Scientist: A tryptophan sits in a loop at this site on SarZ, a bacterial transcriptional regulator. Both chains are numbered sequentially, without antibody numbering.

The target is: MESLQLKNQLCFPIYALSRLITTLYRPHLEKLGLTYPQYLVLLVLWENEEICVRDIGELLWLDSGTLTPLLKRMEENGFIKRFRSTQDERHMLIRLSEQGNKMKEKARIIPQTLKTELEIEEEELYAHQKEFCKLLSIVSAKSKNRSKKKRESK

The starting nanobody is: QVQLVESGGGLVQAGDSLRVSCAGSGFTFRVYDMGWFRQAPGKEREFVASISNKGSTDYADSVRGRFTISRDNAESMMYLQMNSLKPEDTAVYYCAAGNPNFIGSGGEGLYFYWGQGTQVTVSS

Backbone model:
């Protein structure tokens, strides 16, 4: 059955690419004591002074079961501080520590270093990024419609 | 609980102006991209305008030059000023909040929070 051959699975390259990209980051991030998901959290925080955990989860497409232990480890490693909102104690807020803020300068070279290692022109990378975002939007819309349909049929 | 609530819809004559508003609550408004979509009877929902968390704007060709999107992060509000309205602009207008980290302002799948919509009717 040709439809069940791996070479005919249109989305398998996306799965493989996701895993291989994190492997490319690993040697650079390990020097800084970071995993790839921790790096993504720092990217969010380097753009935002203070943000709640819910927003980090939405921005990174991470659920609470993944995000909570990730943030706890980052706090233990001294990169962030977690605290309850004074306005609403049910909200957990995240802020960079001094060490987490200083890490921005150490990480500054990572995106350029990886672009150089890939030997792909910057314009070509942005064209691929655009196409990936189109696919992400399509797939995300279908997932949301499926969840809605399930809820309504109950 | 996240909420987006549109207001300011109504019935106007062709050539008139109208301003619709969107109030956001239950999330950190300033970190999201915001957008307006619309759906006319019997048609698919379509992109109208977006404004990034940095203030950069984008418009569908059908409204460019007539509509202006804006946001007030301090009040958690987004606005759509609609000038030179046409009967073709008749639709339910939806407010949406989305992820600022993806390219493609017109992609509905990049918007996570949606309002219930406000009706705009333009008579000839």

How do they meet?

Colleague: That tryptophan is the target's W61. The nanobody's CDR1 lies against target R54, D55 and E58, while CDR3 reaches L59, W61 and the helix from Q129 to K144. Every structure and binding outcome here comes from prediction, and nothing is measured.

Scientist: Take G107→L in CDR3, where the glycine only grazes target S137. Does this mutant have less affinity than the start?

Colleague: No, it is predicted to have more, and becomes the working design. The leucine packs against target C133, K134 and S137, probably covering helix surface that glycine leaves bare.

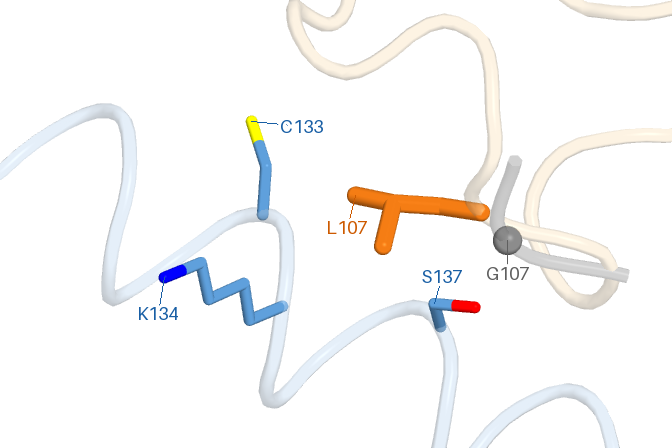
G107→L beside target C133, K134 and S137, with the old side chain gray, the new one orange and target residues blue. The close-ups each come from a single predicted structure, whose polar contacts are dashed; the description keeps to bonds found in a majority of the models.

Scientist: In CDR1, G26's backbone hydrogen-bonds to target R54, while Y32 bonds to D55 and packs on D55 and E58. Does G26→S + Y32→M strengthen or weaken binding?

Colleague: It is predicted to weaken it greatly. Serine makes no steady contact, and methionine only rests against D55. The nanobody's T28 also loses its bonds to D55, though Y113 gains one. The thinner polar network may be responsible, but the mutations can't be separated.

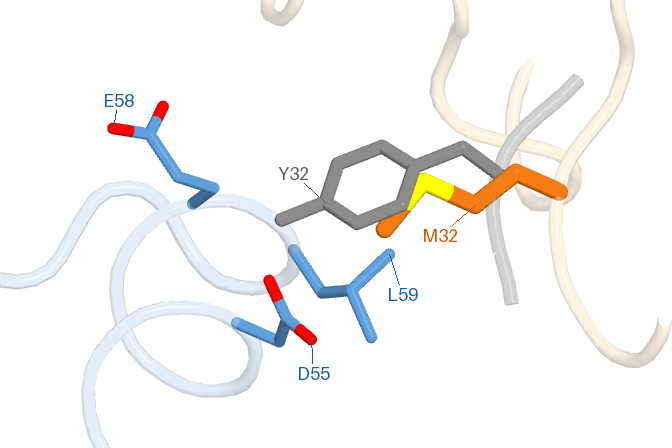
Y32→M with target D55, E58 and L59.

Scientist: F27 brushes target D55, and Y111's backbone bonds to target K144. What happens with F27→L + Y111→Q?

Colleague: Predicted affinity falls sharply, and the complex has no reliable pose. The old contacts don't explain this, though either ring might support its own loop.

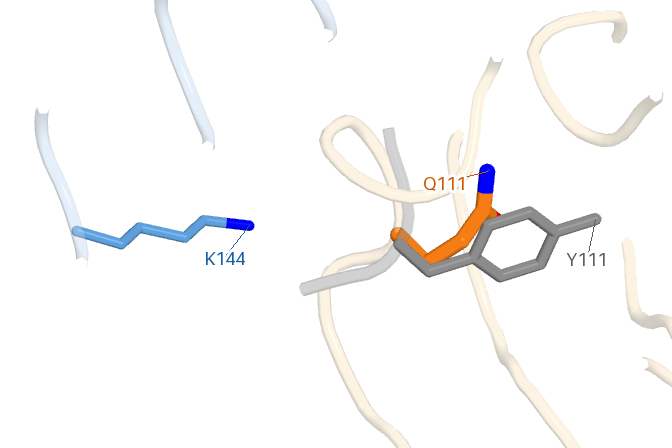
Y111→Q with target K144.

Scientist: F102 in CDR3 lies against target W61, C133 and L136. Does F102→P leave binding unchanged?

Colleague: No, predicted binding goes down. Proline touches target Q129 and C133, and neighboring contacts shuffle. Giving up the ring's hydrophobic contact with W61 and L136 is the likely cost.

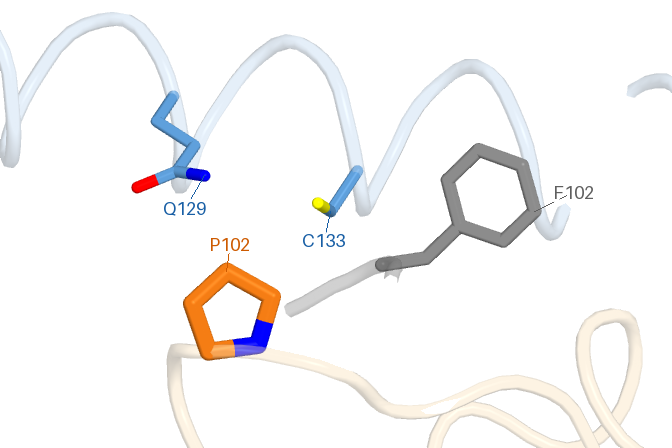
F102→P with target Q129 and C133, the old binder laid onto the new pose.

Scientist: L110 packs against target L136 and S137, next to Y111's backbone bond to K144. If I can only afford improvements, does L110→I + Y111→E qualify?

Colleague: It doesn't; predicted binding drops steeply, leaving no dependable pose to inspect. Both mutants that replace Y111 fare badly, which hints that its ring matters, but each carries another mutation.

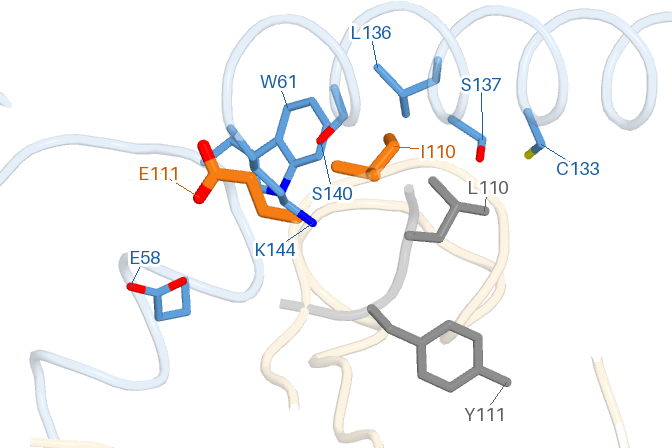
L110→I + Y111→E laid onto the earlier design's pose, with target E58, W61, C133, L136, S137, S140 and K144.

Scientist: I103 rests on target Y126, Q129 and K130. Which way does I103→G shift affinity?

Colleague: Downward, by prediction. Glycine keeps no steady contact. The isoleucine probably contributes by covering the nonpolar parts of those side chains, and glycine may also loosen the loop.

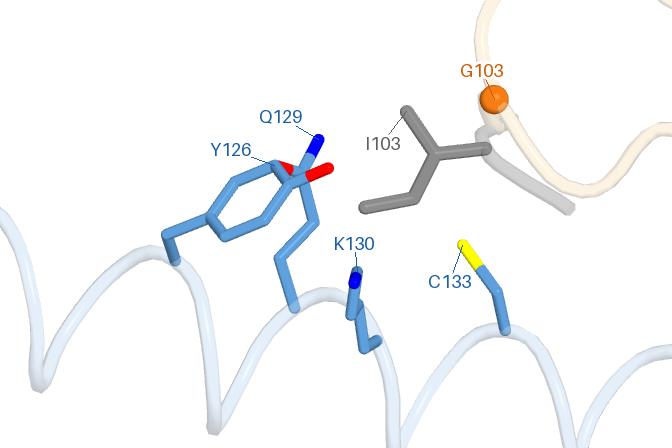
I103→G with target Y126, Q129, K130 and C133.

Scientist: G109's backbone bonds to target S137, S140 and K144. Does G109→Y retain less affinity than the working design?

Colleague: Yes, far less is predicted, and the mutant can't be placed with confidence. A backbone this close to the helix probably leaves little room for a ring.

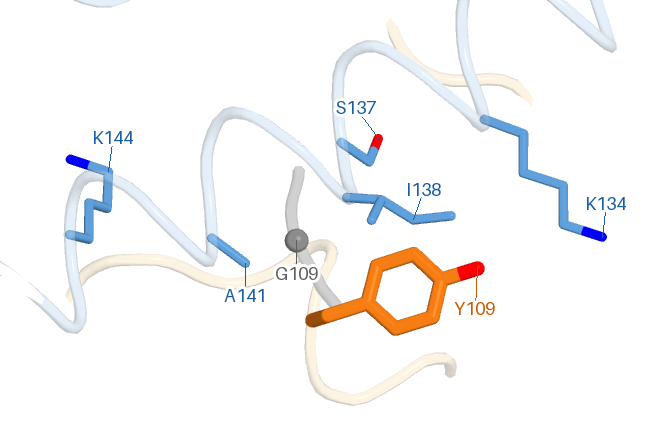
G109→Y with target K134, S137, I138, A141 and K144.

Scientist: P100 sits on target L59, and I103 on Y126, Q129 and K130. Is P100→N + I103→F stronger or weaker?

Colleague: It is predicted to be weaker. Asparagine has no lasting contact, while phenylalanine keeps Y126 and K130. Although CDR1 gains some contacts, the nanobody's F102 comes off target W61, C133 and L136. Either mutation could be reshaping CDR3.

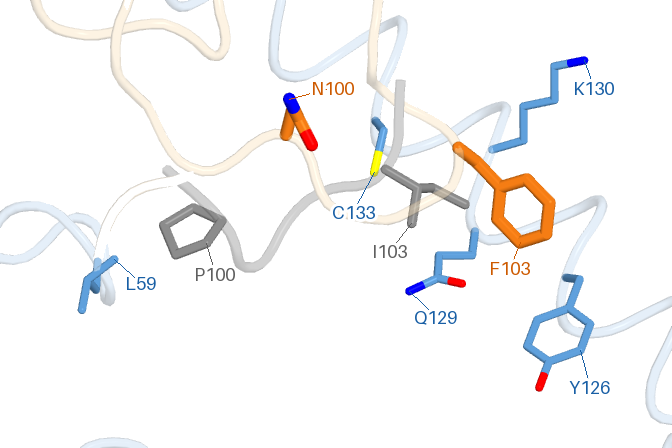
P100→N + I103→F with target L59, Y126, Q129, K130 and C133.

Scientist: T28 hydrogen-bonds to target D55 through both backbone and side chain, and L110 touches target L136 and S137. What does T28→I + L110→M do?

Colleague: Computed affinity falls a long way. Methionine keeps the leucine's contacts and adds target W61. Isoleucine packs on target I51 without bonding to D55, and the nanobody's V31 leaves target N48. I suspect the loss of threonine's hydroxyl, but it isn't isolated.

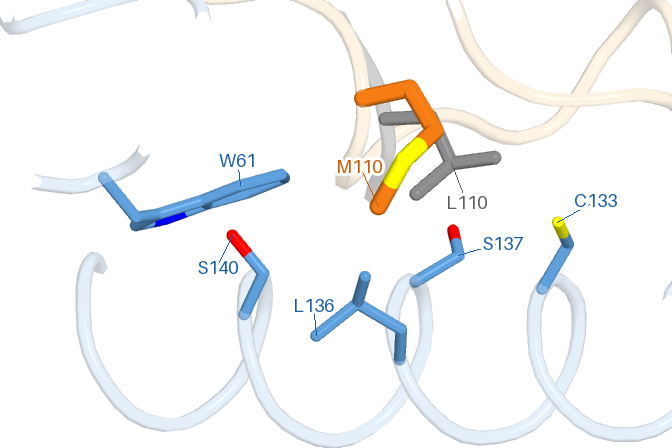
L110→M with target W61, C133, L136, S137 and S140.

Scientist: F27 skims target D55, and L107 covers target C133, K134 and S137. Is binding unchanged by F27→M + L107→I?

Colleague: No, it is predicted to go down a great deal. Methionine still only skims D55, and isoleucine hardly reaches S137. The nanobody's I103, L110 and Y111 lose contacts too. Isoleucine branches closer to the backbone and may fit the helix poorly, though F27→M could share the blame.

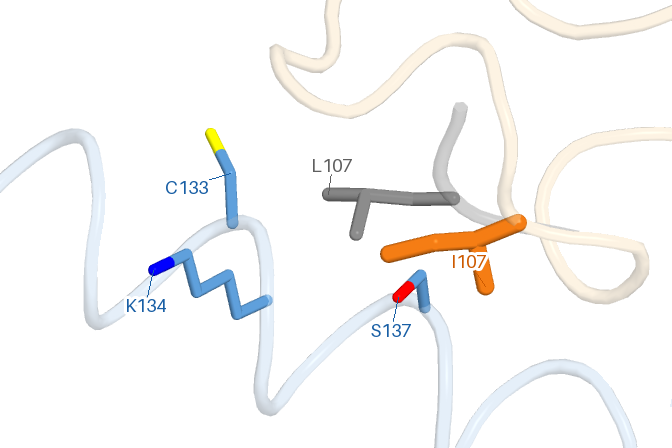
L107→I with target C133, K134 and S137.

Scientist: V31 nestles against target N48 and I51, and L110 against L136 and S137. Does V31→T + L110→Y qualify as an improvement?

Colleague: It doesn't; predicted binding is much poorer, with no trustworthy pose. Each mutation brings a hydroxyl into a packing contact, which can be costly without a bonding partner, but that is only a guess.

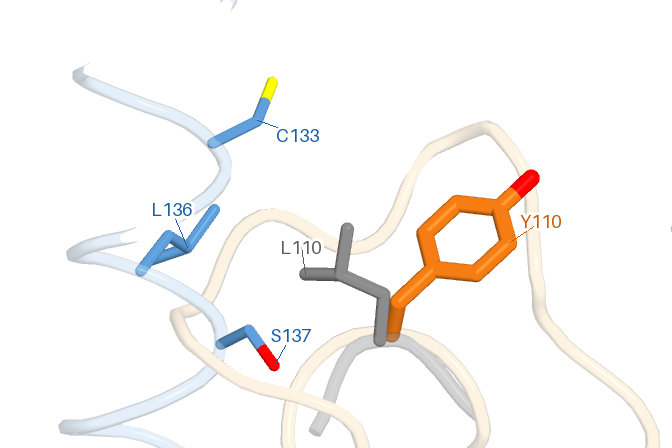
L110→Y laid onto the earlier design's pose, with target C133, L136 and S137.

Scientist: Back to G109 and its backbone bonds to target S137, S140 and K144. Which direction do you expect for G109→D?

Colleague: Steeply downward in the prediction. Aspartate presses on target S137 and A141, and only the backbone bond to S140 survives. Together with the tyrosine result, this suggests the position needs glycine's small size or backbone freedom.

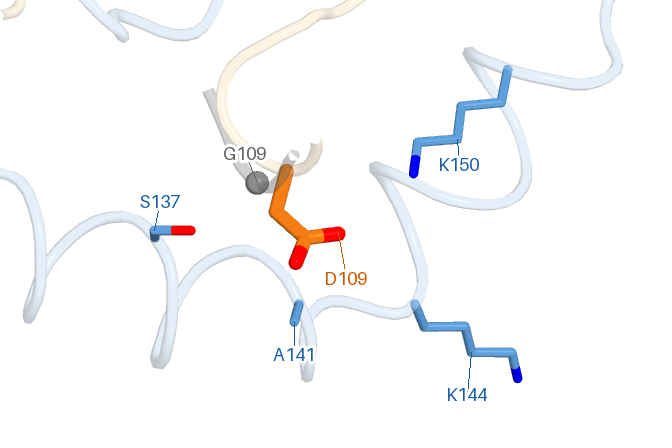
G109→D with target S137, A141, K144 and K150.

Scientist: F112 leans on target W61. Does F112→N retain less affinity?

Colleague: No, it is predicted to retain about the same, so the working design keeps F112. Asparagine hydrogen-bonds to target E58, which may offset the lost ring packing.

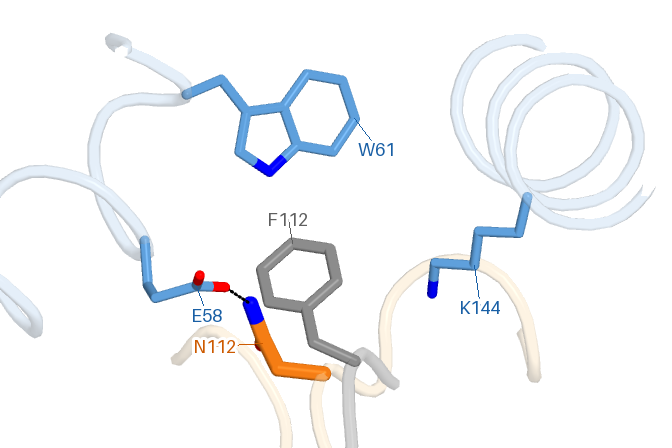
F112→N with target E58, W61 and K144.

Scientist: G26 has its backbone bond to target R54, and N101 lightly touches target E47 and L59. Does G26→D + N101→R strengthen or weaken binding?

Colleague: It is predicted to weaken it. Aspartate keeps the R54 bond, but arginine finds no steady partner. The nanobody's N99 and P100 lose their hold on target L59, and F102 leaves W61. These losses surround position 101, so the arginine may be disturbing CDR3.

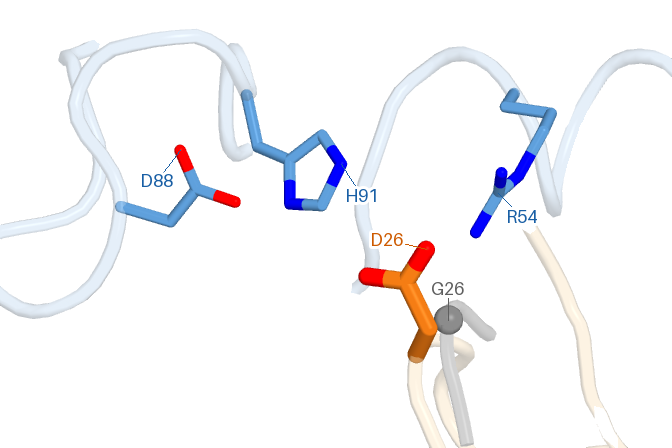
G26→D with target R54, D88 and H91.

Scientist: And what happens with G26→D + Y32→R? The glycine bonds to target R54, and the tyrosine bonds to D55 and packs on D55 and E58.

Colleague: Predicted affinity rises, and this becomes the working design. Arginine forms salt bridges with both D55 and E58. Aspartate keeps the backbone bond to R54, while the nanobody's T28 loses its backbone bond to D55. A positive charge between acidic residues is the likely gain, although neither mutation appears alone.

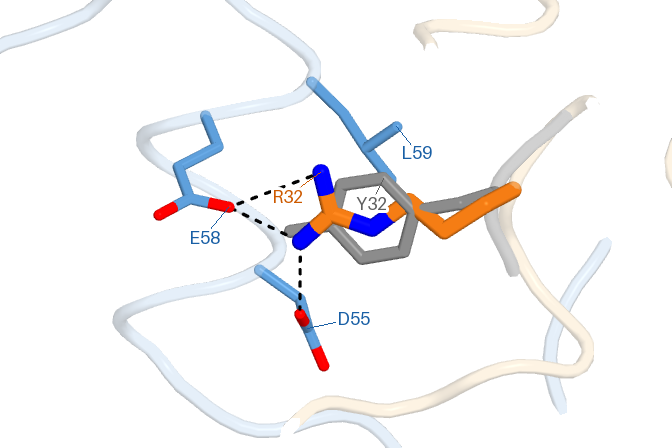
Y32→R with target D55, E58 and L59.

Scientist: F27 now brushes target R54, and R32 holds those salt bridges. Does F27→H + R32→F leave binding unchanged?

Colleague: No, predicted binding falls heavily. Histidine and the nanobody's Y113 gain bonds to target D55, but phenylalanine merely packs on D55 and L59. Nanobody D26 and T28 lose hydrogen bonds, and its K54 loses a salt bridge to target E47. As with methionine, a nonpolar residue at 32 seems ill suited to the acidic patch, though the histidine may contribute.

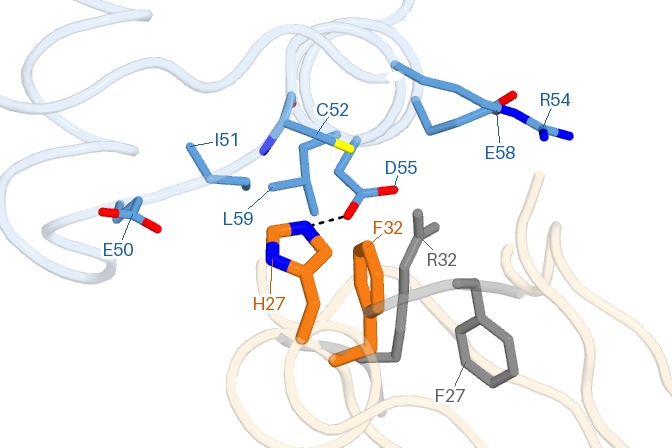
F27→H + R32→F with target E50, I51, C52, R54, D55, E58 and L59.

Scientist: F102 packs on target W61, C133 and L136, and L110 now on W61, L136 and S137. Would F102→P + L110→F earn a place on an improvements-only budget?

Colleague: It would; predicted binding goes up, and both mutations are kept. Proline touches target Q129 and C133, while F110 covers W61, C133, L136 and S137. The nanobody's T28 regains its backbone bond to D55, though N99 and I103 shed contacts. F102→P alone hurts on the earlier design, so the new ring plausibly takes over the patch that F102 vacates. Without L110→F alone, that remains an inference.

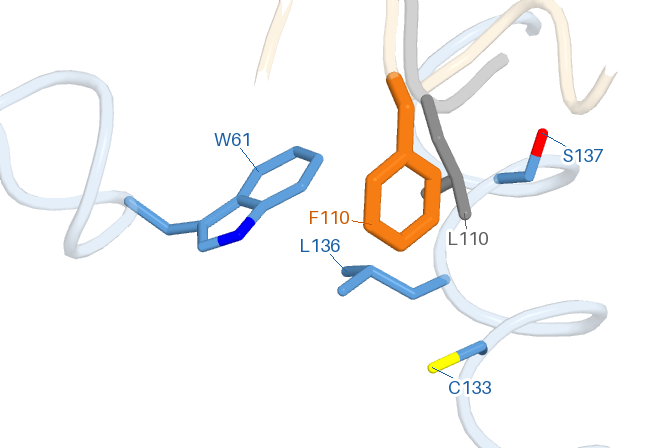
L110→F with target W61, C133, L136 and S137.

Scientist: Which design is best overall?

Colleague: That one, carrying G26→D + Y32→R + F102→P + G107→L + L110→F. It is predicted to bind far better than the start, with a confidently modelled interface.

Its sequence is: QVQLVESGGGLVQAGDSLRVSCAGSDFTFRVRDMGWFRQAPGKEREFVASISNKGSTDYADSVRGRFTISRDNAESMMYLQMNSLKPEDTAVYYCAAGNPNPIGSGLEGFYFYWGQGTQVTVSS

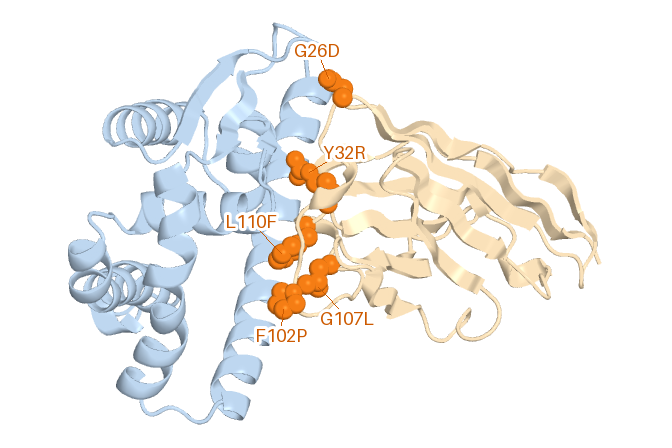
The whole final complex, with the target pale blue, the binder pale orange and side chains that differ from the start as orange spheres.

Scientist: So what does this target want from a binder?

Colleague: The predictions favor polar partners for target D55 and E58: arginine at nanobody position 32, supported by hydrogen bonds from T28 and Y113. They also favor an aromatic ring on target W61, C133 and L136, supplied from 110 in the best design and from 102 in the start. Along the helix, they favor leucine at 107, a hydrophobic side chain such as isoleucine at 103, and glycine at 109, whose backbone bonds to target S137, S140 and K144. Position 112 tolerates asparagine, and D26 has no demonstrated benefit and sits near the like charge of target D88.

The clearest things to avoid are adding a side chain at 109, stripping the one at 103, and leaving the W61 patch without its ring. On the weaker evidence of paired mutations, the predictions also disfavor nonpolar residues at 28 or 32, and replacing F27, P100 or Y111.